Target, DUF2442 domain-containing protein from Bacteria: MIPKVEQVYPCDDYKIYLYFNDGKVKLYDASHLIEKGVFQKLKDKDFYKERCTVLNNTLAWDLSGNYDPTDCLDLDPLELYKNSIEVADPLEKARLM
Starting binder, a nanobody (VHH) numbered sequentially from its first residue: DVQLVESGGGLVQAGGSLRLSCAASGFRFSINVMYWGRQAPGKGREWVSGIRGLDGETAYASSVKGRFTISRDNAKNTLYLQMNNLKPEDTALYYCVKGAGGLGLRPIVDSEYNYWGQGTQVTVSS

Modelled complex:
């Protein structure tokens, strides 16, 4: 079964919480992407945070400004699932805020 | 399957109040950004308000700010909209909306990745 991302939470340090359809929460480190080709747009932190979303059932950044799934920077959900570290749900910590 | 069932609409005099509810199921409600949208007769869909699941932050369209209050009860998977001091221009079909998975409090209204319920009618008479 291919994992699906349901929600993303980008942090200031290019670490991104990923909520998967199997209930797992994983932390993805995107800091190595920002030097690679089209992903250099992530150096713009407003773009990185404001355009970060779920498209094509995976972590993506919307290029179109209208959530067009054919005009985005997206990542392979299998690679995200394998290469991200399972972590505790940050919602449990943030609940007190 | 995502389900969003709105209720609480009705006919009300100008200056009155209504409380809308949205029962949500088929997804992890507590982590999603949720919205209220509306569509007045003969007009396009309009964002009204949003609330994040992760930190509870809210935002409102300028036309409703100070009069409407969005809230959520994550234990009951329920989204609310308290509407006070209603005006005839608030007359619309009101929709509960599940966000696409980003953190934005204002959705792109016509994105296919937002899920809209069937709506509940609010009619404000002058």
């Amino acid at each position: 079964m291919i994992p699906k991302v349901e929600q993303v939470y980008p942090c200031d340090d290019y670490k991104i919480y990923l909520y998967f359809n199997d209930g797992k929460v994983k932390l993805y480190d995107a800091s190595h992407l920002i030097e690679k080709g089209v992903f250099q747009k992530l150096k713009d932190k407003d773009f990185y945070k404001e355009r970060c979303t779920v498209l094509n059932n995976t972590l993506a950044w919307d290029l179109s400004g209208n959530y067009d799934p054919t005009d985005c920077l997206d990542l392979d959900p299998l690679e995200l699932y394998k290469n991200s570290i399972e972590v505790a749900d940050p919602l449990e910590k943030a609940r007190l805020m | 399957d995502v389900q969003l069932v709105e209720s609480g609409g009705g006919l009300v005099q100008a200056g009155g109040s209504l409380r809308l509810s949205c029962a949500a199921s088929g997804f992890r409600f507590s982590i999603n950004v949720m919205y209220w949208g509306r569509q007045a007769p003969g007009k396009g869909r309009e964002w009204v308000s949003g609330i994040r699941g992760l930190d509870g932050e809210t935002a409102y369209a300028s036309s409703v700010k100070g009069r409407f209050t969005i809230s959520r009860d994550n234990a009951k998977n329920t989204l609310y909209l308290q509407m006070n001091n209603l005006k005839p221009e608030d007359t619309a079909l009101y929709y509960c909306v599940k966000g696409a998975g980003g953190l934005g409090l204002r959705p792109i209204v016509d994105s296919e990745y937002n899920y809209w319920g069937q709506g509940t009618q609010v009619t404000v008479s002058s």

Everything said here about structure and binding was computed by models, and none of it was measured in an experiment.

### Variant A100W

The substitution A100W, in CDR3, was predicted to bind worse than the parent sequence, which was retained. In the parent, Ala100 made a small nonpolar contact with the target's loop residue Tyr67. The tryptophan could not be placed with confidence, so its contacts are unknown. Its much larger size may have been hard to fit at this point in the interface.

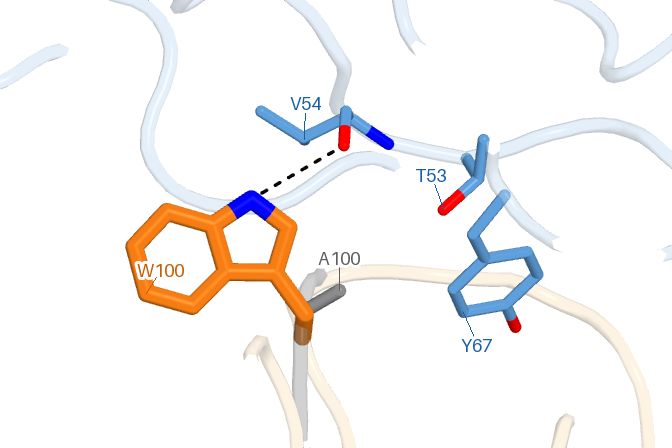
Close-up of A100W near target residues Thr53, Val54 and Tyr67, with the old side chain gray, the new one orange and the target blue. Here and below, any dashes link polar atoms that lie close in one sampled model; the text follows the consensus of the predictions, so the two can differ.

### Variant E112V

The substitution E112V, late in CDR3, had a negative predicted effect, and Glu112 was kept. This glutamate had no steady contact with the target in the parent sequence, and the model gave no reliable placement for the valine. The change removed a negative charge and a polar group, but the contacts do not explain why that should matter.

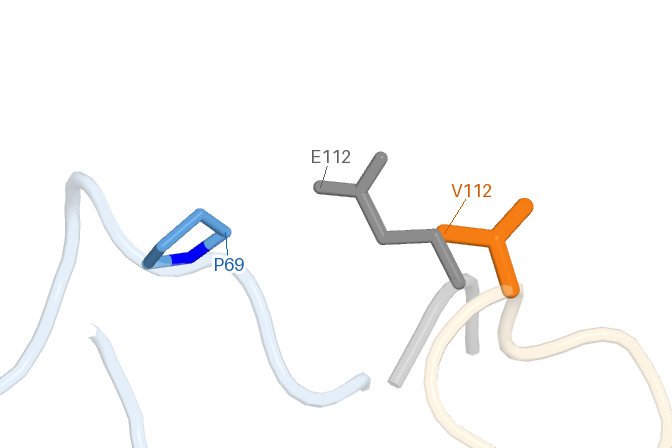
Close-up of E112V, with target residue Pro69.

### Variant G101S + L103V

With G101S and L103V introduced together in CDR3, the modelled interface deteriorated, and neither substitution was carried forward. In the parent sequence, the backbone of Gly101 hydrogen-bonded to the target's Gln7 and to the backbone of its Val8, while Leu103 lay against the target's Tyr9 and Pro10. Neither new residue was placed confidently. Valine offers less nonpolar surface than leucine, and serine adds bulk to a glycine, so either change might have contributed; the pair cannot separate them.

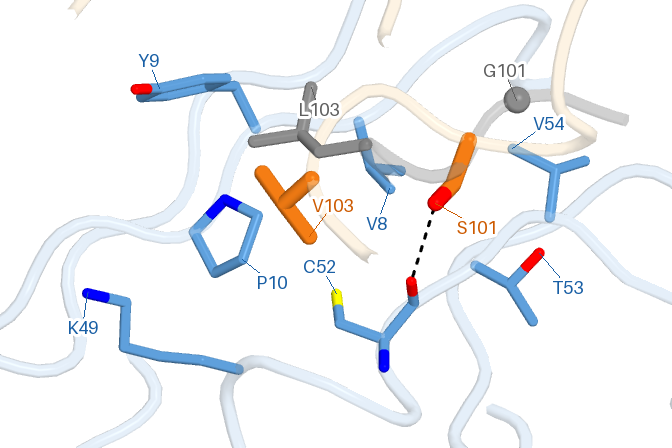
Close-up of G101S and L103V, with target residues including Val8, Tyr9, Pro10 and Val54.

### Variant Y113R

The substitution Y113R, near the end of CDR3, left predicted binding about the same, and the parent sequence stayed in place. Tyr113 had rested against the target's Leu55 and Pro69. The arginine kept the contact with Leu55, added one with Tyr67, and formed hydrogen bonds to Thr53 and to the backbone of Val54, all on the target. The new polar contacts probably did no more than offset the lost aromatic ones.

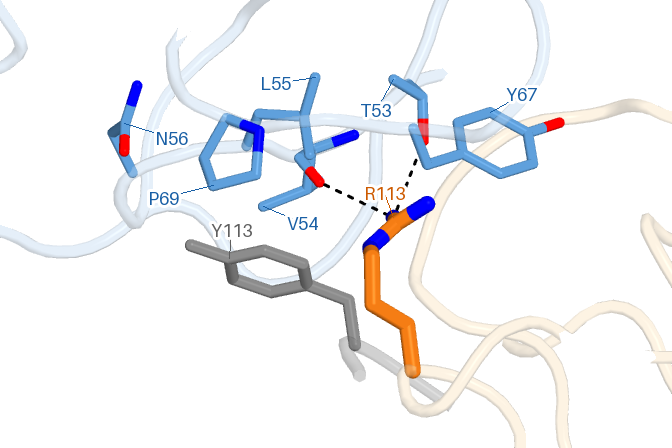
Close-up of Y113R, with target residues including Thr53, Val54, Leu55, Tyr67 and Pro69.

### Variant I31R

The substitution I31R, in CDR1, was predicted to bind worse, so Ile31 remained. The isoleucine had nestled among the target's Gln7, Tyr19 and Leu91. The arginine had no dependable modelled position. A likely reason for the loss is that a charged side chain is poorly suited to a largely nonpolar contact of this kind.

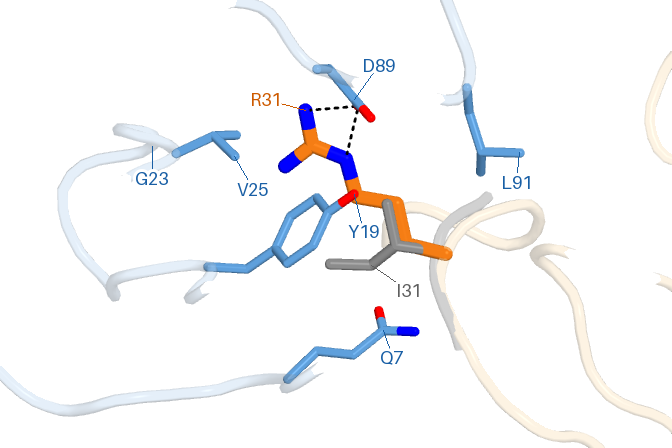
Close-up of I31R, with target residues including Gln7, Tyr19, Asp89 and Leu91.

### Variant R28Y

The substitution R28Y, also in CDR1, weakened predicted binding, and Arg28 was kept. The arginine side chain had hydrogen-bonded to the backbone of the target's Gly23. Where the tyrosine would settle was uncertain in the model. Tyrosine lacks arginine's positive charge, which may have counted here, since the target's acidic Glu6 and Asp22 lie nearby.

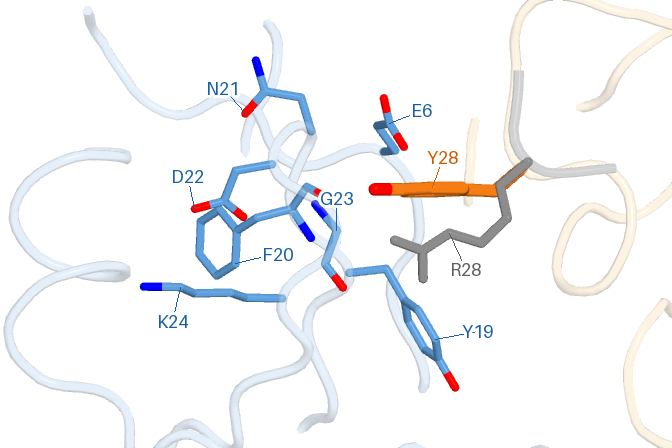
Close-up of R28Y, the variant laid onto the earlier design's pose, with target residues including Glu6, Phe20, Asp22 and Gly23.

### Variant S30R + G104R

The substitutions S30R in CDR1 and G104R in CDR3, made together, gave stronger predicted binding, and both entered the parent sequence. Ser30 had only grazed the target's Leu91; Arg30 formed salt bridges with the target's Asp89 and Glu92, although its charge also sat close to the like-charged Arg95. Gly104 had no steady contact, whereas Arg104 hydrogen-bonded to Tyr67 and to the backbone of Glu50 on the target. Elsewhere, CDR3 contacts shifted: the binder's Ile108 lost Asn66 and Tyr67, and Tyr113 lost Leu55, while Val109, Ser111 and Glu112 gained contacts with Asn66 or Tyr67. Opposite charges meeting at position 30 offer a plausible reason, but the two substitutions were not tested apart.

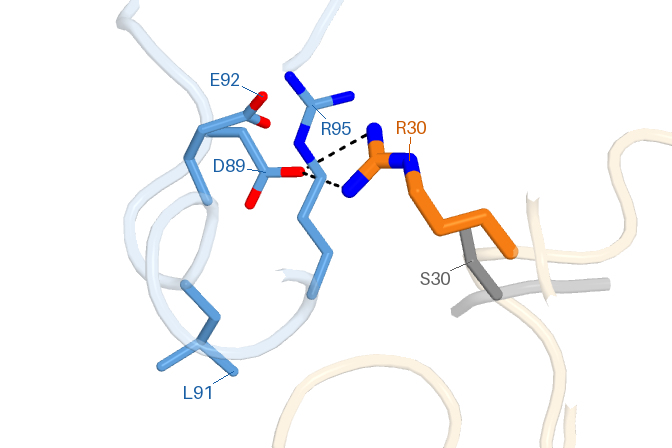
Close-up of S30R, with target residues Asp89, Leu91, Glu92 and Arg95.

### Variant I31E

The substitution I31E, in CDR1, was predicted to bind far worse than the new parent sequence, and Ile31 stayed. In this parent, the isoleucine lay against the target's Gln7 and Tyr19. The glutamate was not confidently placed. As with arginine at this position, a charge probably could not replace the nonpolar contact, and a negative one may also have been repelled by the target's nearby acidic residues.

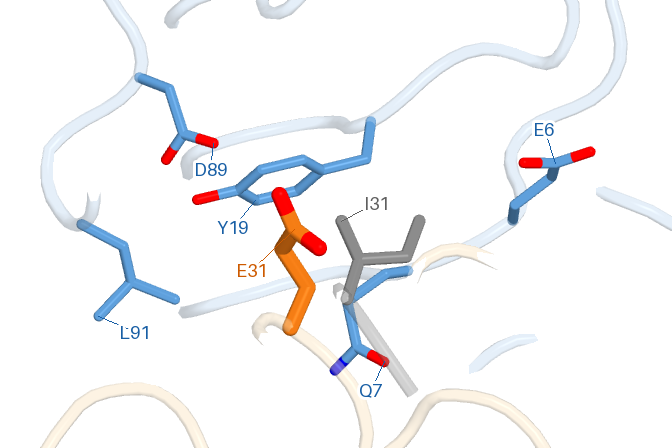
Close-up of I31E, with target residues Glu6, Gln7, Tyr19, Asp89 and Leu91.

### Variant R28W

The substitution R28W, in CDR1, had an essentially neutral predicted effect, and the parent sequence kept its arginine. Arg28 now formed a salt bridge with the target's Glu6 and a hydrogen bond to the backbone of its Phe20. Trp28 gave these up and instead packed against the target's Tyr19 and Gly23. Broad aromatic contact may have compensated for the lost charge. The smaller tyrosine had done worse here, though in an earlier parent.

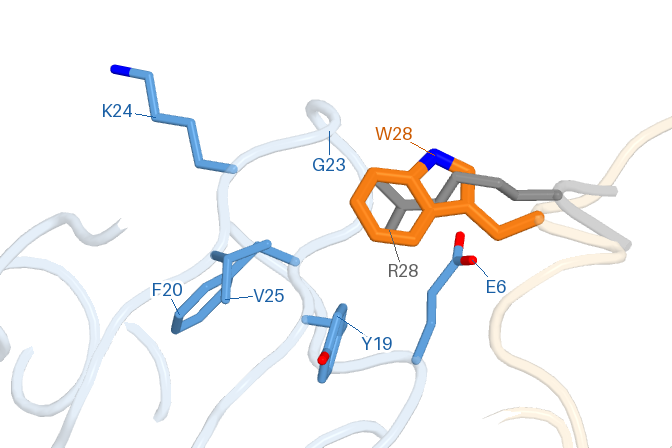
Close-up of R28W, with target residues including Glu6, Tyr19, Phe20 and Gly23.

### Variant A100Y + G101K

Combining A100Y and G101K in CDR3 made the modelled interface much worse, and neither was adopted. Ala100 had made only marginal contact with the target's Glu6 and Val54, but the backbone of Gly101 still held its hydrogen bonds to Gln7 and Val8. Neither replacement was modelled with confidence. Two bulky side chains in place of two small residues may have disturbed this close backbone pairing, though their separate shares are unknown.

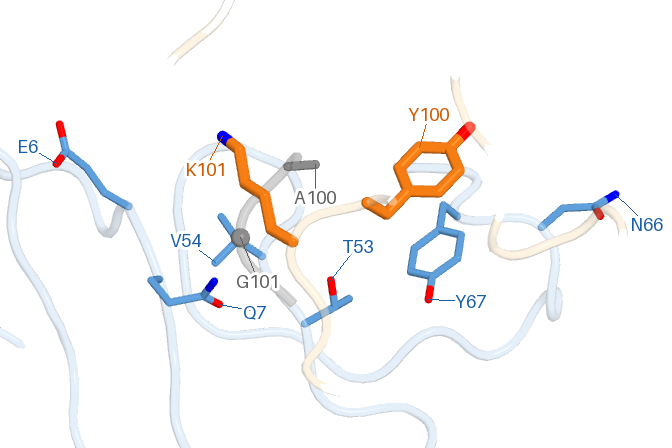
Close-up of A100Y and G101K, with target residues including Glu6, Gln7, Val54 and Tyr67.

### Variant G102Q

The substitution G102Q, in CDR3, was predicted to bind far worse, so Gly102 was retained. Its backbone had hydrogen-bonded to the target's Gln7. No trustworthy position emerged for the glutamine. The added side chain may simply have been too large where the binder's backbone runs so close to the target.

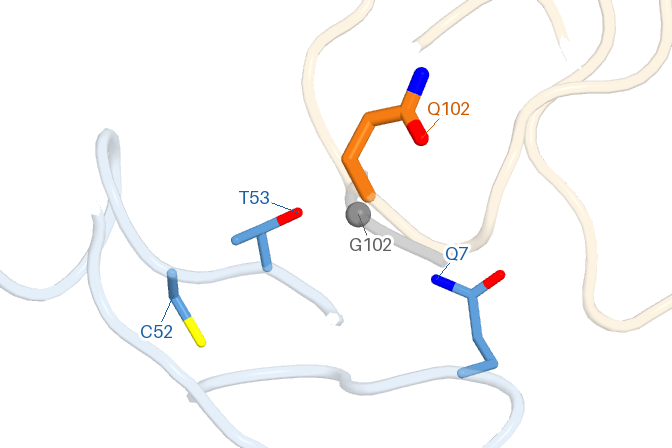
Close-up of G102Q, with target residues Gln7, Cys52 and Thr53.

### Variant L103I

The substitution L103I, in CDR3, improved the modelled interface, and Ile103 joined the parent sequence. Both the leucine and the isoleucine packed against the target's Tyr9 and Pro10, so nonpolar character was preserved. The two side chains are the same size and differ only in branching; the listed contacts do not show why isoleucine was preferred.

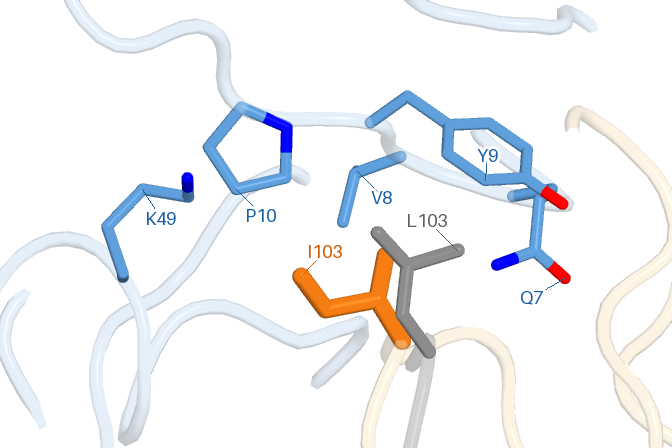
Close-up of L103I, with target residues including Val8, Tyr9 and Pro10.

### Variant N32F

The substitution N32F, in CDR1, strengthened predicted binding, and Phe32 was carried forward. Asn32 had made only fleeting contact with the target's Glu6 and Gln7, whereas the phenylalanine packed against Glu6. The likeliest reason is the larger surface that phenylalanine brings to a spot the asparagine had hardly used.

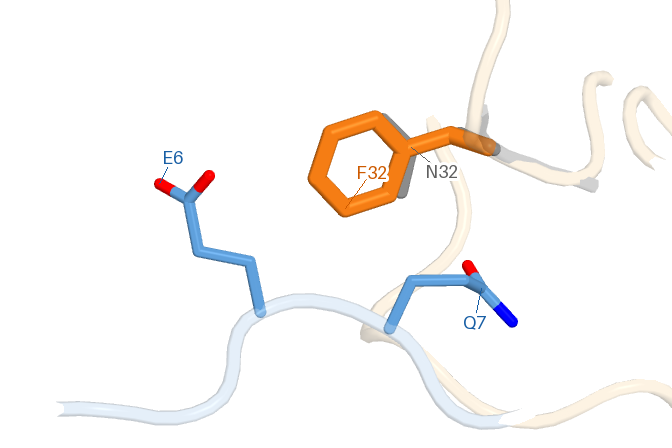
Close-up of N32F, with target residues Glu6 and Gln7.

### Variant P107A

The substitution P107A, in CDR3, had a positive predicted effect, and Ala107 became part of the parent sequence. Neither proline nor alanine had a steady contact with the target. The binder's Arg104 even lost its hydrogen bonds to the target's Glu50 and Tyr67. The contacts therefore do not account for the gain; alanine allows a more flexible backbone than proline, which might have helped the loop settle.

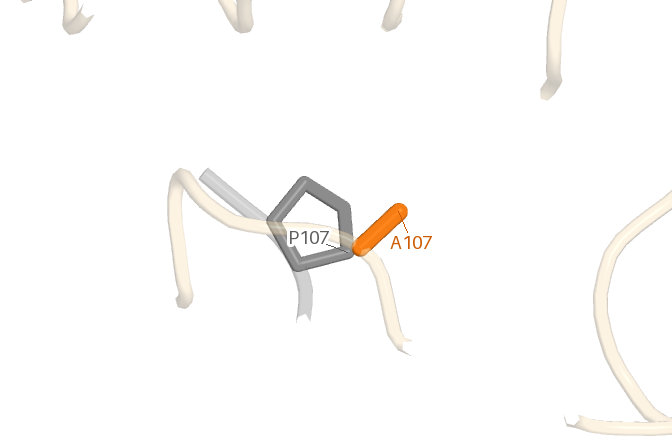
Close-up of P107A, with no target residue near enough to be drawn.

### Variant G101Q

The substitution G101Q, in CDR3, sharply weakened predicted binding, and Gly101 remained. The glutamine touched the target's Val54, but the backbone hydrogen bonds to Gln7 and Val8 disappeared. The binder's Ile31 gained a backbone hydrogen bond to Gln7, while Phe32 lost its contact with Glu6. One new side-chain contact probably could not repay the lost backbone pairing.

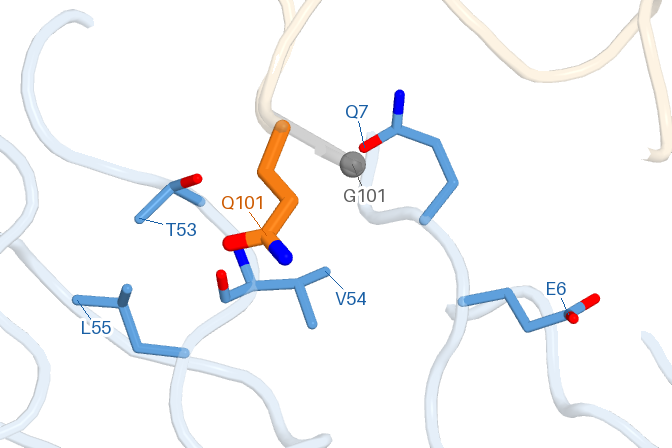
Close-up of G101Q, with target residues including Glu6, Gln7 and Val54.

### Variant G101W

The substitution G101W was predicted to bind worse, and the parent sequence again kept its glycine. Trp101 reached the target's Thr53, Val54 and Tyr67, yet both backbone hydrogen bonds were lost, as was the contact between the binder's Phe32 and the target's Glu6. Other contacts appeared: Ile31 to Gln7, Ile103 to Lys49, and Arg104 to the backbone of Glu50, though Arg104 left Tyr67. Even with extensive aromatic contact, the backbone pairing seems to have been the greater loss.

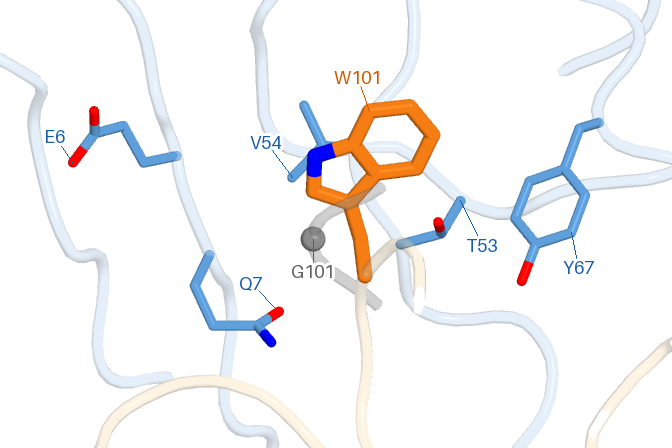
Close-up of G101W, with target residues Glu6, Gln7, Thr53, Val54 and Tyr67.

### Variant G102L

The substitution G102L, in CDR3, was predicted to bind far worse, and Gly102 was left in place. The glycine's backbone hydrogen bond to the target's Gln7 was again at stake, and the leucine had no confident position. Since polar glutamine and nonpolar leucine both failed here in the predictions, size is a likelier obstacle than polarity.

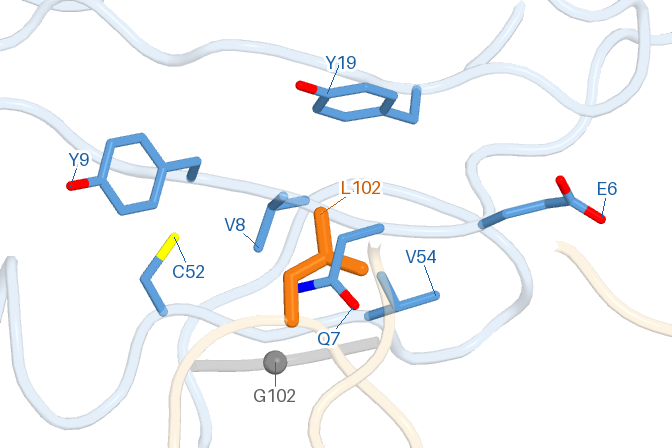
Close-up of G102L, the variant laid onto the earlier design's pose, with target residues including Gln7, Val8 and Tyr9.

### Variant L54R

The substitution L54R, in CDR2, had a negative predicted effect, and Leu54 was retained. The leucine had packed against the target's Tyr9, Tyr19 and Leu91; the arginine kept only Leu91. The binder's Ile31 gained a backbone hydrogen bond to Tyr9. Exchanging a nonpolar side chain for a charged one probably cost more than that bond returned.

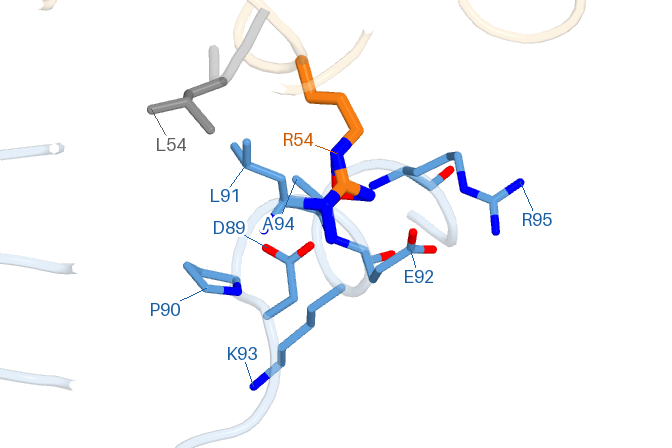
Close-up of L54R, the old binder laid onto the new pose, with target residues including Asp89, Leu91, Glu92 and Arg95.

### Variant A100F + Y113E

Together, A100F and Y113E in CDR3 gave better predicted binding, and both were accepted. Ala100 had made slight contact with the target's Glu6 and Val54; Phe100 packed against Leu55 and Tyr67. Tyr113 had no steady contact in this parent, while Glu113 lay against Leu55. The binder's Leu54 also gained contact with Gln7. Aromatic contact from Phe100 may have helped, but the pair does not show which substitution mattered.

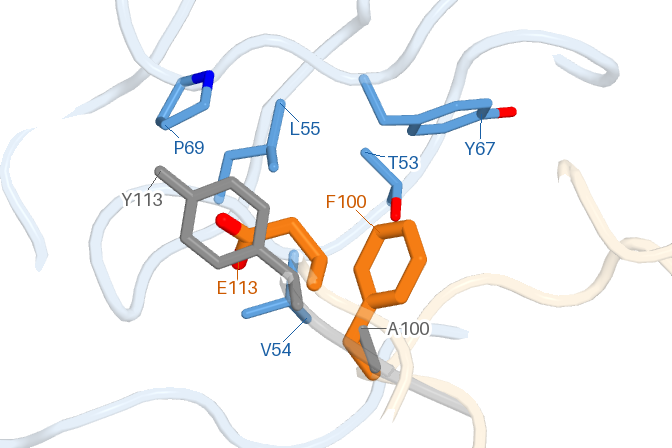
Close-up of A100F and Y113E, with target residues including Val54, Leu55, Tyr67 and Pro69.

### Final design

This last variant was the best of the series, and its predicted binding was far stronger than that of the starting binder. It carried S30R, N32F, A100F, L103I, G104R, P107A and Y113E: DVQLVESGGGLVQAGGSLRLSCAASGFRFRIFVMYWGRQAPGKGREWVSGIRGLDGETAYASSVKGRFTISRDNAKNTLYLQMNNLKPEDTALYYCVKGFGGIRLRAIVDSEENYWGQGTQVTVSS

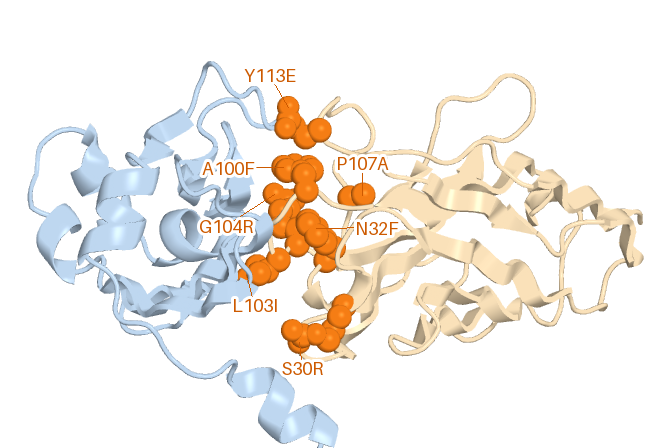
The whole final complex, with the target pale blue, the binder pale orange and the side chains that differ from the start shown as orange spheres.

### What this target wants from a binder

The predictions favored a nonpolar center flanked by positive charge. Binder positions 31 and 54 suited isoleucine and leucine, which met the target's Gln7, Tyr9, Tyr19 and Leu91; charged replacements there were predicted to be worse. Position 103 also favored a nonpolar side chain against Tyr9 and Pro10, with isoleucine preferred to leucine.

Around this center, Arg30 suited the target's acidic Asp89 and Glu92, although its benefit was never separated from that of Arg104. Arg28 faced Glu6; tryptophan was an equal substitute in the predictions, but tyrosine was not. Phenylalanine at position 32 made better use of the surface near Glu6 than asparagine did.

Glycines 101 and 102 were the clearest positions to leave alone. Their backbones hydrogen-bonded to the target's Gln7 and Val8, and every variant that replaced either one was predicted to bind worse, although two of those variants also carried a second substitution.

The rest of CDR3 calls for more caution. At position 100, phenylalanine appeared in a favorable pair, while tryptophan alone, tested in an earlier parent, was unfavorable. Position 113 tolerated arginine, and its glutamate was tested only alongside Phe100. Alanine was favored at 107 and glutamate over valine at 112, for reasons the contacts do not reveal.